Mutations in a minibinder designed against a Corynebacterium ribonuclease

The target is a ribonuclease from Corynebacterium.

Target sequence: MSHGPSGSSASNDGDSTNRRTPAFPLLSAITLITMLAIGYSALHDDGVRECGPRQVPEEAFSLIDDIHSNSPLPYPATDGGHFGNYENELPQEHSNYYREYTVPTPGRTGRGERRLVTGGGTPQDPDVYYYTWDHYESFCEIPESDVE

Starting binder sequence: MNVLTMSDEELEEEANNIIKKVEKNGFFPESAQITLSMMYLVAKQRGLKELAKKIKDVLMDYLTHDQYEKAMKAAQEKLLKELEELEEEEEEQ

Predicted structure:
């Protein structure tokens, strides 16, 4: 009498019906993975490049001045709010390290795509400043010499 | 109310209905955020560039980034579920 064995919990159906199942979910998964990949960036370096000359609009510097002076901010419902960095496009830090602000776009009444993300320090004197022109899809770091 | 089976015209009409309500009274519940995000993803996939931009502008104007990411993730999950349901219906025929 053969010993039954390894006691595997793997069900097998015995009759090759297993071969059909992977093909259908795989086609569906490939289509949806393509849609999801459009929404996510590939691998990123940990470093964020510095903003180039003229890449940071004057409205961002005016916002930084308002932050430093604790002046009223342009979008008080959202300015100074938590930024989770869940996409890891900025350096990984503790959960309360980053704050987000809207950089005004001249002539637009809505918030637009321009944002400032600050990190560390105090709310009025952050350690680092990041600028995005494309609603968090890419960032550059504002040089320390430019934020004084 | 399957966003994947909407025609381009239906997609635009329903997205505009949601946008109009949000702009008129500022009420943007999580279910509407998710539905509009689904319509954004479908419009983008279909190459409906003007509609996709219009939807994204509304999402950017009214949501914090944390809300935007939550709605977009939920929208992706719901579109996957709709796709699976459509494929099950096709297999049963």
């Amino acid at each position: 009498m053969s010993h039954g064995p390894s006691g595997s919990s793997a069900s097998n159906d015995g009759d090759s019906t297993n071969r059909r199942t992977p093909a259908f979910p795989l086609l569906s998964a490939i289509t949806l993975i393509t849609m999801l990949a459009i929404g996510y960036s590939a691998l990123h370096d940990d470093g964020v490049r510095e903003c180039g000359p003229r890449q940071v609009p004057e409205e961002a510097f005016s916002l930084i001045d308002d932050i430093h002076s604790n002046s009223p901010l342009p979008y008080p419902a959202t300015d100074g709010g938590h930024f989770g960095n869940y996409e890891n496009e900025l350096p990984q830090e503790h959960s309360n390290y980053y704050r987000e602000y809207t950089v005004p776009t001249p002539g637009r009444t809505g918030r637009g795509e321009r944002r400032l993300v600050t990190g560390g320090g105090t709310p009025q004197d952050p350690d680092v400043y990041y600028y995005t022109w494309d609603h968090y899809e890419s960032f550059c770091e504002i040089p320390e010499s430019d934020v004084e | 109310m399957n966003v994947l089976t909407m025609s381009d015209e239906e997609l635009e009409e329903e997205a505009n209905n949601i946008i109009k309500k949000v702009e008129k009274n500022g009420f943007f519940p999580e279910s509407a955020q998710i539905t509009l995000s689904m319509m954004y993803l479908v419009a983008k996939q279909r190459g409906l560039k003007e509609l996709a931009k219009k939807i994204k502008d509304v999402l950017m104007d009214y949501l914090t980034h944390d809300q935007y990411e939550k709605a977009m993730k939920a929208a992706q999950e719901k579109l996957l579920k709709e796709l699976e349901e459509l494929e099950e219906e096709e297999e049963e025929q």

All structures are computer models, and the effects on binding are predicted from them rather than measured.

The first variant is p.Asp57Asn + p.Tyr68Arg + p.Glu69Phe + p.Glu91Ile. In the starting binder, Asp57 grazes target Arg108, Tyr68 rests against target His135, Glu69 lies against the like-charged target Glu87, and Glu91 makes no lasting contact. The variant ranks far worse, leaving the starting design as the incumbent. It cannot be placed reliably on the target, and no single mutation can be blamed.

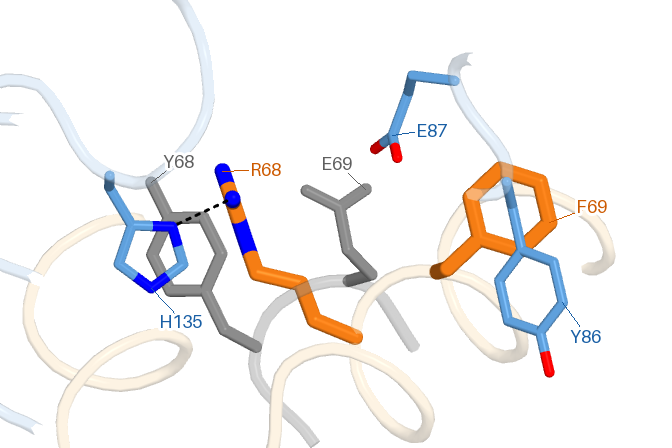
Binder p.Glu69Phe + p.Tyr68Arg near target Tyr86, Glu87 and His135, with old side chains gray, new ones orange and target residues blue. Throughout, dashed lines are the polar contacts of just the one model drawn; a bond that most other predictions lack is treated as absent in the text.

In binder helix 2, p.Gln45Ser shortens a residue with no persistent target contact. The ranking is essentially unchanged, and the incumbent stays. Serine also finds no partner, which probably explains the indifference.

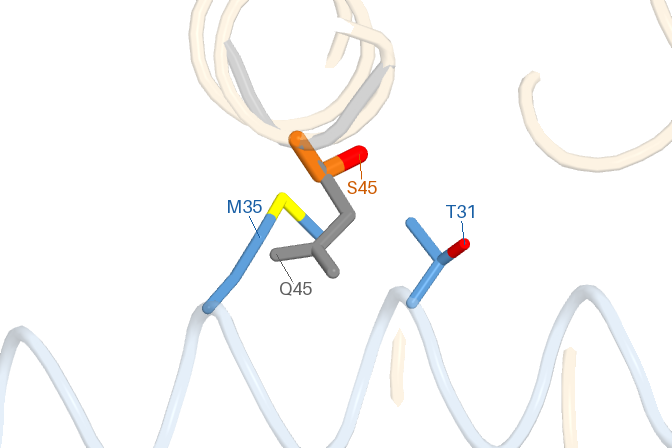
Binder p.Gln45Ser near target Thr31 and Met35, overlaid in the new pose.

The pair p.Asp57Ser + p.His65Gly alters the helix 3 aspartate that brushes target Arg108 and a histidine at the start of helix 4. Binder His65 leans on target Phe83 and Tyr136 while its backbone hydrogen-bonds to target Glu100. This variant ranks better and becomes the incumbent. Ser57 hydrogen-bonds to target Arg108, Gly65 keeps the backbone bond, and binder Asp66 gains contact with target Phe83. Removing the ring may let the helix sit closer, although this comparison does not separate the mutations.

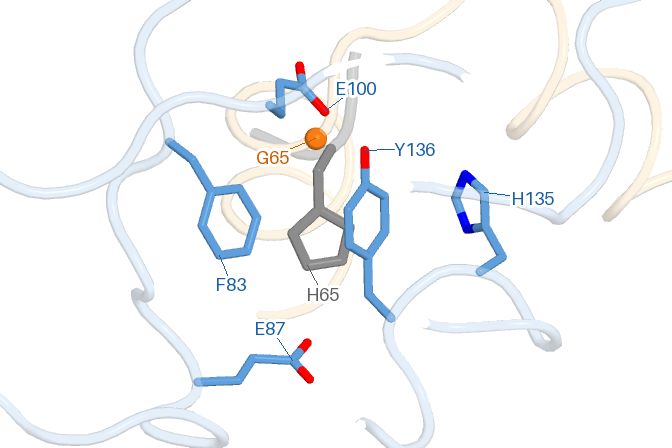
Binder p.His65Gly among target Phe83, Glu100 and Tyr136.

Next, p.Tyr40Lys replaces a helix 2 tyrosine in marginal contact with target Glu137. The result ranks far worse and is dropped. Although lysine could pair with glutamate, no dependable bound arrangement emerges, so contacts cannot explain the loss.

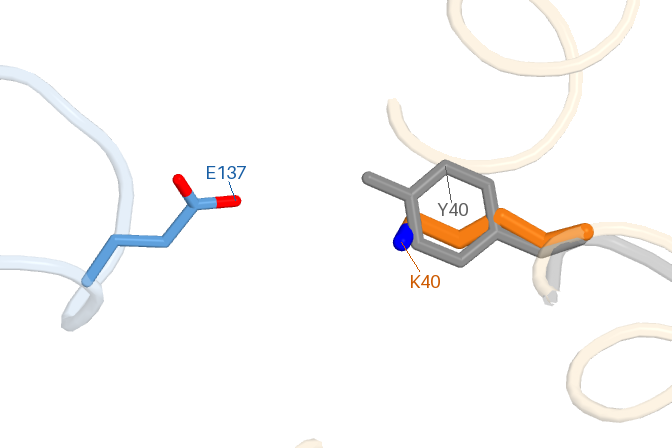
Binder p.Tyr40Lys beside target Glu137, overlaid in the earlier pose.

The mutation p.Lys56Arg affects a helix 3 lysine that lies against target His135 and forms a salt bridge with target Glu137. It ranks worse and is not kept. The binder's placement is uncertain, but positive charge alone seems insufficient here.

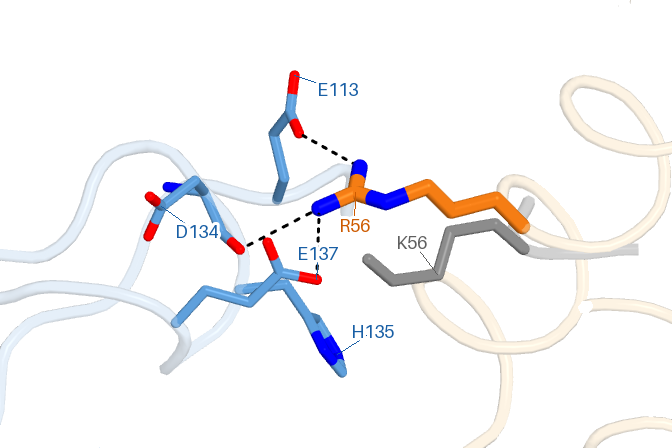
Binder p.Lys56Arg with target Glu113, Asp134, His135 and Glu137.

Another variant combines p.Arg46Glu + p.Asp66Gly + p.Glu69Asp + p.Gln76Ser. Binder Asp66 hydrogen-bonds to target His82 and the Gly84 backbone, and binder Glu69 lies across target Phe83, Tyr86 and Glu87, bonding to the Tyr86 backbone. Binder Arg46 and Gln76 have no stable partners. The combination ranks far worse and is discarded. No reliable complex is obtained; shortening both helix 4 acids plausibly loosens their hold on this target loop.

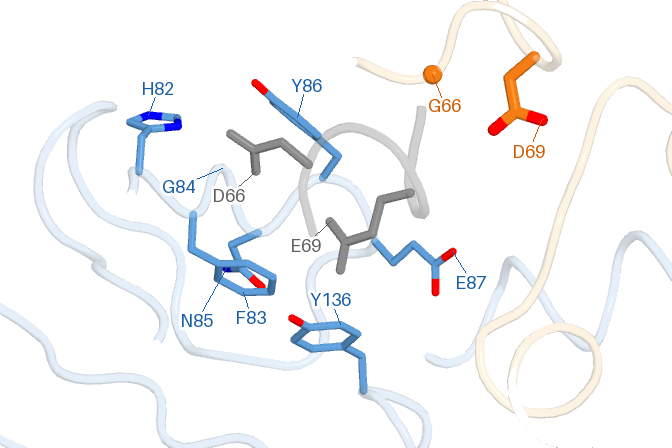
Binder p.Glu69Asp + p.Asp66Gly along target His82 to Glu87, overlaid in the earlier pose.

The set p.Tyr40Asp + p.Met60Thr + p.Glu69Val + p.Leu86Val includes a helix 3 methionine that covers target Gly112, Glu113 and His135 and bonds through its backbone to target Arg115. Binder Tyr40 and Glu69 have the contacts already described, and binder Leu86 has no steady ones. It ranks worse, so the incumbent stands. The binder shifts: Thr60 keeps most of methionine's contacts, Val69 touches only target Glu87, and Asp40 and Val86 engage nothing. The reduced loop contact at position 69 may contribute.

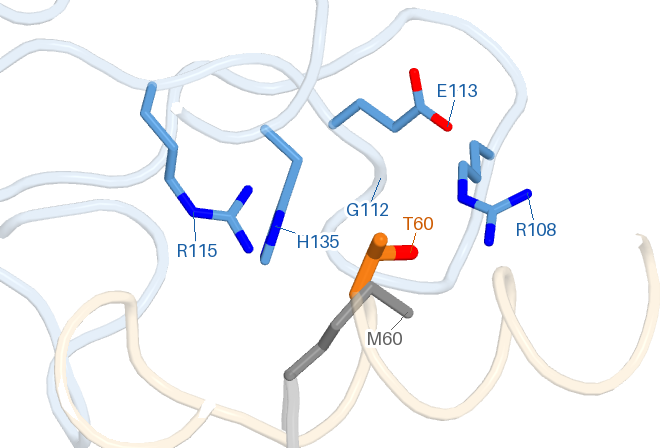
Binder p.Met60Thr near target Gly112, Glu113, Arg115 and His135.

With p.Asp66Asn, an amide replaces the carboxylate that bonds to target His82 and Gly84, beside Phe83 and Tyr86. This ranks far worse and is rejected. No trustworthy placement results. Because size hardly changes, the site probably depends on aspartate's charge or its pattern of hydrogen-bond acceptors.

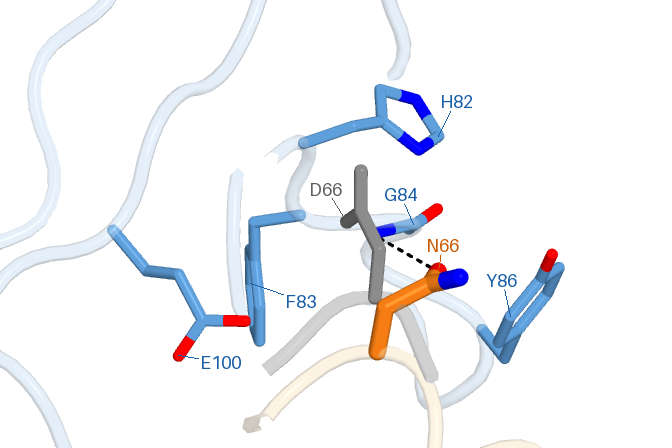
Binder p.Asp66Asn with target His82, Phe83, Gly84 and Tyr86.

The single mutation p.Met60Ala trims the side chain lying over target Gly112, Glu113 and His135. It ranks better and is carried forward. Alanine retains the contacts with target Glu113, His135 and Arg115 as the binder moves. Binder Lys56 now bonds to the target Asp134 backbone, the binder Leu63 backbone bonds to target His135, and binder Tyr68 meets target Tyr136. The smaller residue seems to let its neighbors settle in.

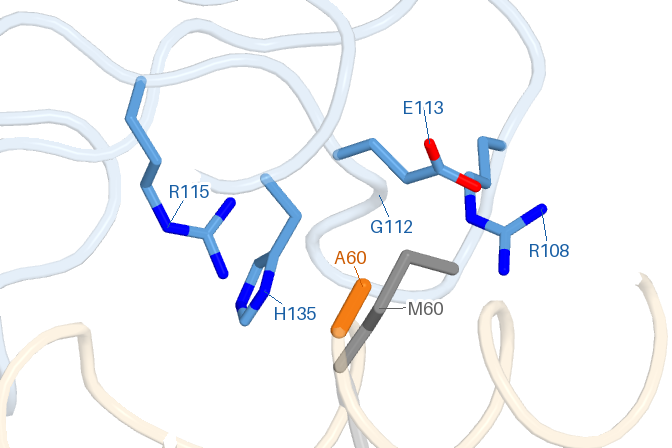
Binder p.Met60Ala near target Gly112, Glu113, Arg115 and His135.

On this new incumbent, p.Lys56Arg replaces a lysine engaging target Asp134, His135 and Glu137. The variant ranks worse, and lysine stays. Arginine forms salt bridges with target Glu113 and Glu137 but leaves Asp134 and His135, and binder Leu63 loses its bond to target His135. The extra charge pairing apparently does not repay those losses in this background.

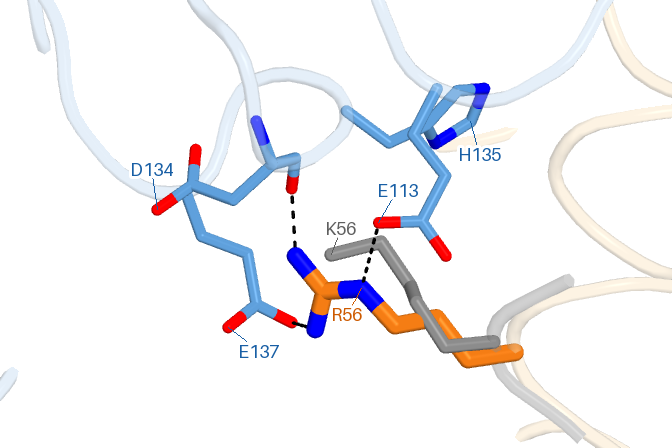
Binder p.Lys56Arg among target Glu113, Asp134, His135 and Glu137.

In helix 4, p.Lys73Arg changes a lysine that only just reaches target Glu87. Arginine ranks better and joins the incumbent. It forms a salt bridge with that glutamate and a hydrogen bond to the target Tyr86 backbone, probably through the longer reach and multiple donors of its guanidinium group.

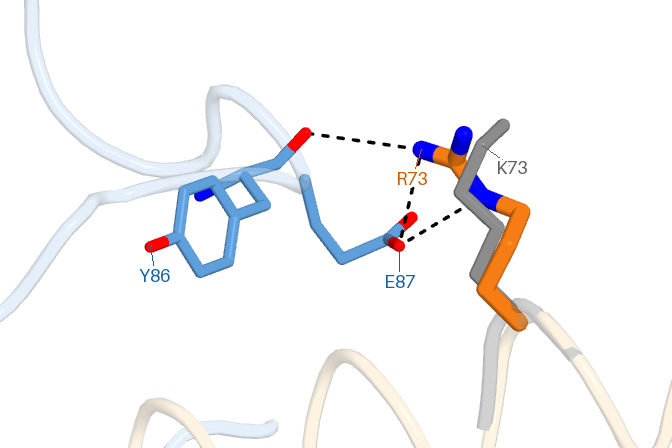
Binder p.Lys73Arg beside target Tyr86 and Glu87.

With binder Arg73 in place, p.Lys56Arg recurs, the lysine still contacting target Asp134, His135 and Glu137. It ranks worse and is set aside. Arginine again bridges target Glu113 and Glu137, while the binder shifts and its Leu63 bond to target His135 disappears, suggesting a similar trade.

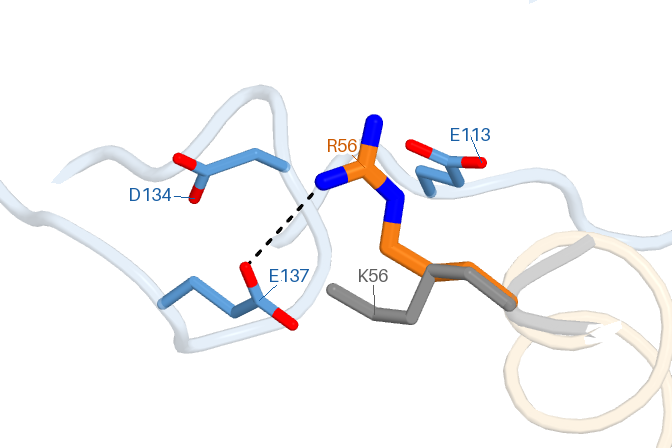
Binder p.Lys56Arg near target Glu113, Asp134 and Glu137, overlaid in the new pose.

The mutation p.Arg73Phe puts an aromatic ring where arginine bonds to target Tyr86 and Glu87. Phenylalanine ranks worse, so arginine remains. The ring merely skims the glutamate, and losing both polar interactions is the likely cost.

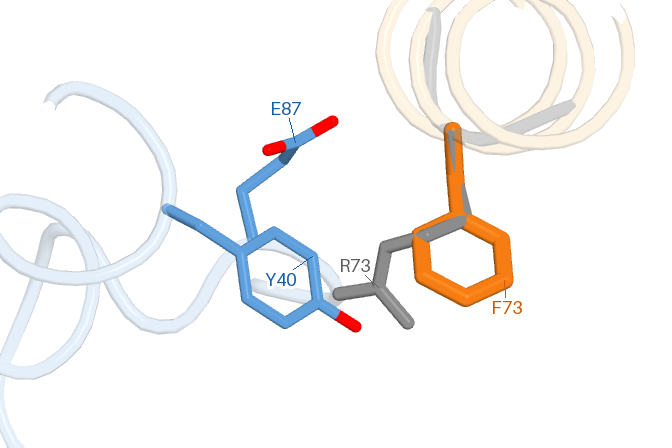
Binder p.Arg73Phe near target Tyr40 and Glu87, overlaid in the new pose.

The reversion p.Ser57Asp removes the serine that hydrogen-bonds to target Arg108. It ranks about level with the incumbent, which keeps serine. Aspartate sits near the like-charged target Glu113, but binder Lys56 gains a salt bridge to that residue, perhaps compensating.

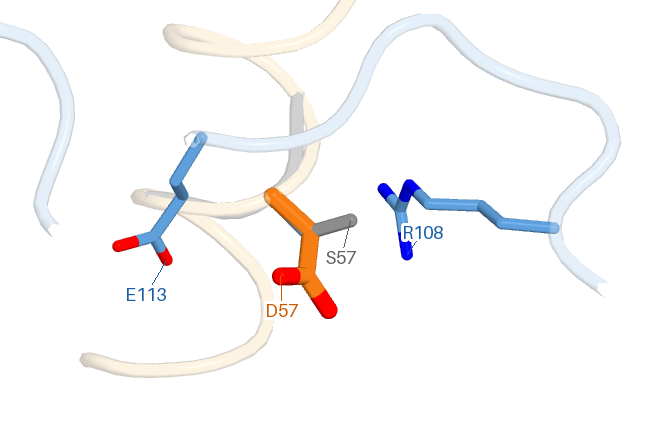
Binder p.Ser57Asp near target Arg108 and Glu113, overlaid in the new pose.

The reversion p.Gly65His restores a side chain where glycine contributes only a backbone bond to target Glu100. It ranks far worse, and glycine is retained. Histidine keeps that bond and contacts target Phe83, Tyr86 and Tyr136, but the binder is displaced: its Asp66 loses target Phe83 and Gly84, and its Leu63 loses the bond to target His135. The ring probably acts as a wedge. Together, the reversions point to Gly65 rather than Ser57 as the source of their earlier joint gain.

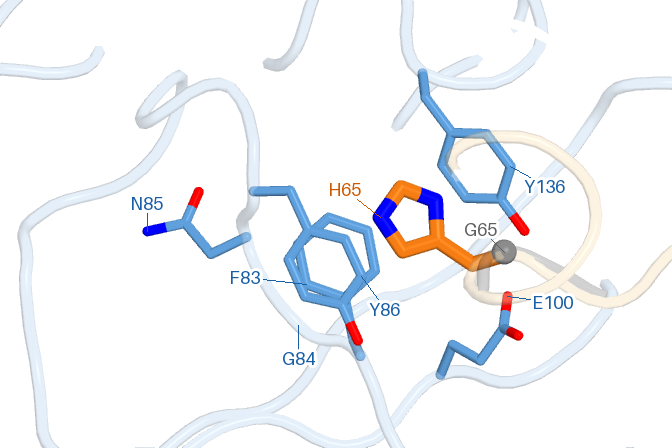
Binder p.Gly65His among target Phe83, Tyr86, Glu100 and Tyr136, overlaid in the new pose.

At the adjacent position, p.Asp66Leu substitutes a hydrophobic residue for the aspartate bonded to target His82 and Gly84. The variant ranks worse and is not adopted. Leucine touches target His82 and Tyr86 in a shifted complex, without the hydrogen bonds, which likely accounts for the decline. The contacts do not show why it costs less than asparagine did in an earlier background.

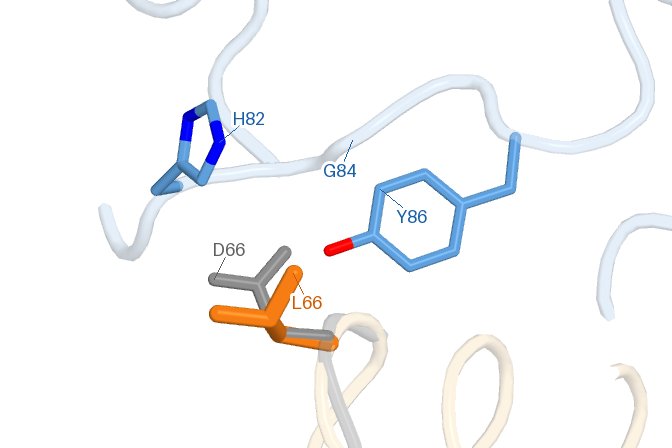
Binder p.Asp66Leu near target His82, Gly84 and Tyr86, overlaid in the new pose.

The next variant is p.Tyr40Lys + p.Lys56Arg + p.Lys70Phe + p.Glu77Ala. In the incumbent, Tyr40 now hydrogen-bonds to target Glu137, Lys56 engages target Asp134, His135 and Glu137, Lys70 rests on target Tyr86, and Glu77 has no regular partner. The combination ranks better and becomes the incumbent. Lys40 and Arg56 both form salt bridges with target Glu137, Arg56 also pairs with target Glu113, and neither Phe70 nor Ala77 holds a contact. Binder Glu69 gains bonds to the target Asn85 and Glu87 backbones, and binder Leu63 adds one to target Arg115 while keeping His135. Two mutations that were harmful alone are thus accommodated, possibly because this hydrogen-bond network survives, but none of the four can be credited individually.

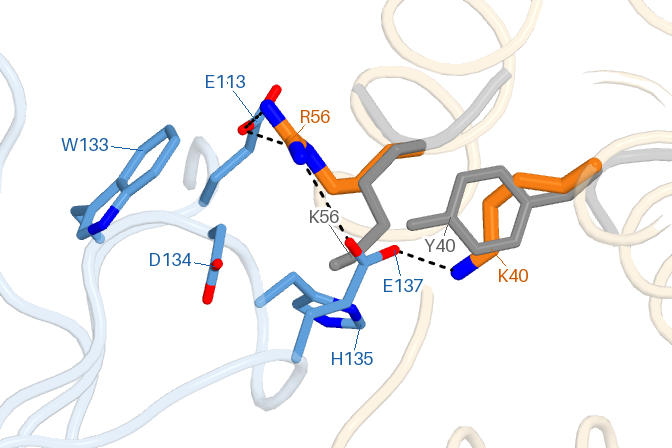
Binder p.Lys56Arg + p.Tyr40Lys near target Glu113, Asp134, His135 and Glu137, overlaid in the new pose.

This design is the best overall and ranks far better than the start, with a confidently predicted interface. It carries p.Tyr40Lys + p.Lys56Arg + p.Asp57Ser + p.Met60Ala + p.His65Gly + p.Lys70Phe + p.Lys73Arg + p.Glu77Ala.

Final binder sequence: MNVLTMSDEELEEEANNIIKKVEKNGFFPESAQITLSMMKLVAKQRGLKELAKKIRSVLADYLTGDQYEFAMRAAQAKLLKELEELEEEEEEQ

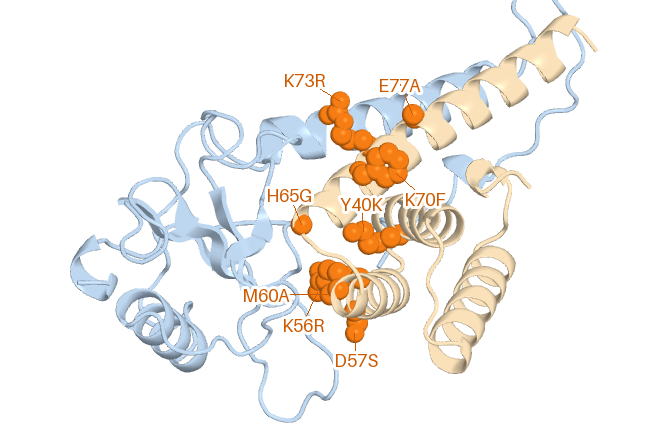
The final complex, with the target pale blue, the binder pale orange and side chains that differ from the start as orange spheres.

The predictions favor a close, largely polar fit around the turn between binder helices 3 and 4. Small residues, alanine at 60 and glycine at 65, appear to let the binder backbone bond to target Glu100, Arg115 and His135. Binder Asp66 is preferred against target His82 and Gly84, and Arg73 beside target Glu87. Binder Asp61 pairs with target Arg108, Tyr68 lies on target His135 and Tyr136, and Glu69 bonds along the target backbone from Asn85 to Glu87, although none of these three is tested alone. Binder position 57 accepts serine or aspartate.

Positive residues at binder positions 40, 44 and 56 complement the acidic patch of target Glu113 and Glu137, but Lys40 and Arg56 are favored only in the combination that includes Phe70 and Ala77. The predictions disfavor introducing either alone, as they do bulk at 60 or 65, asparagine or leucine at 66, and phenylalanine at 73.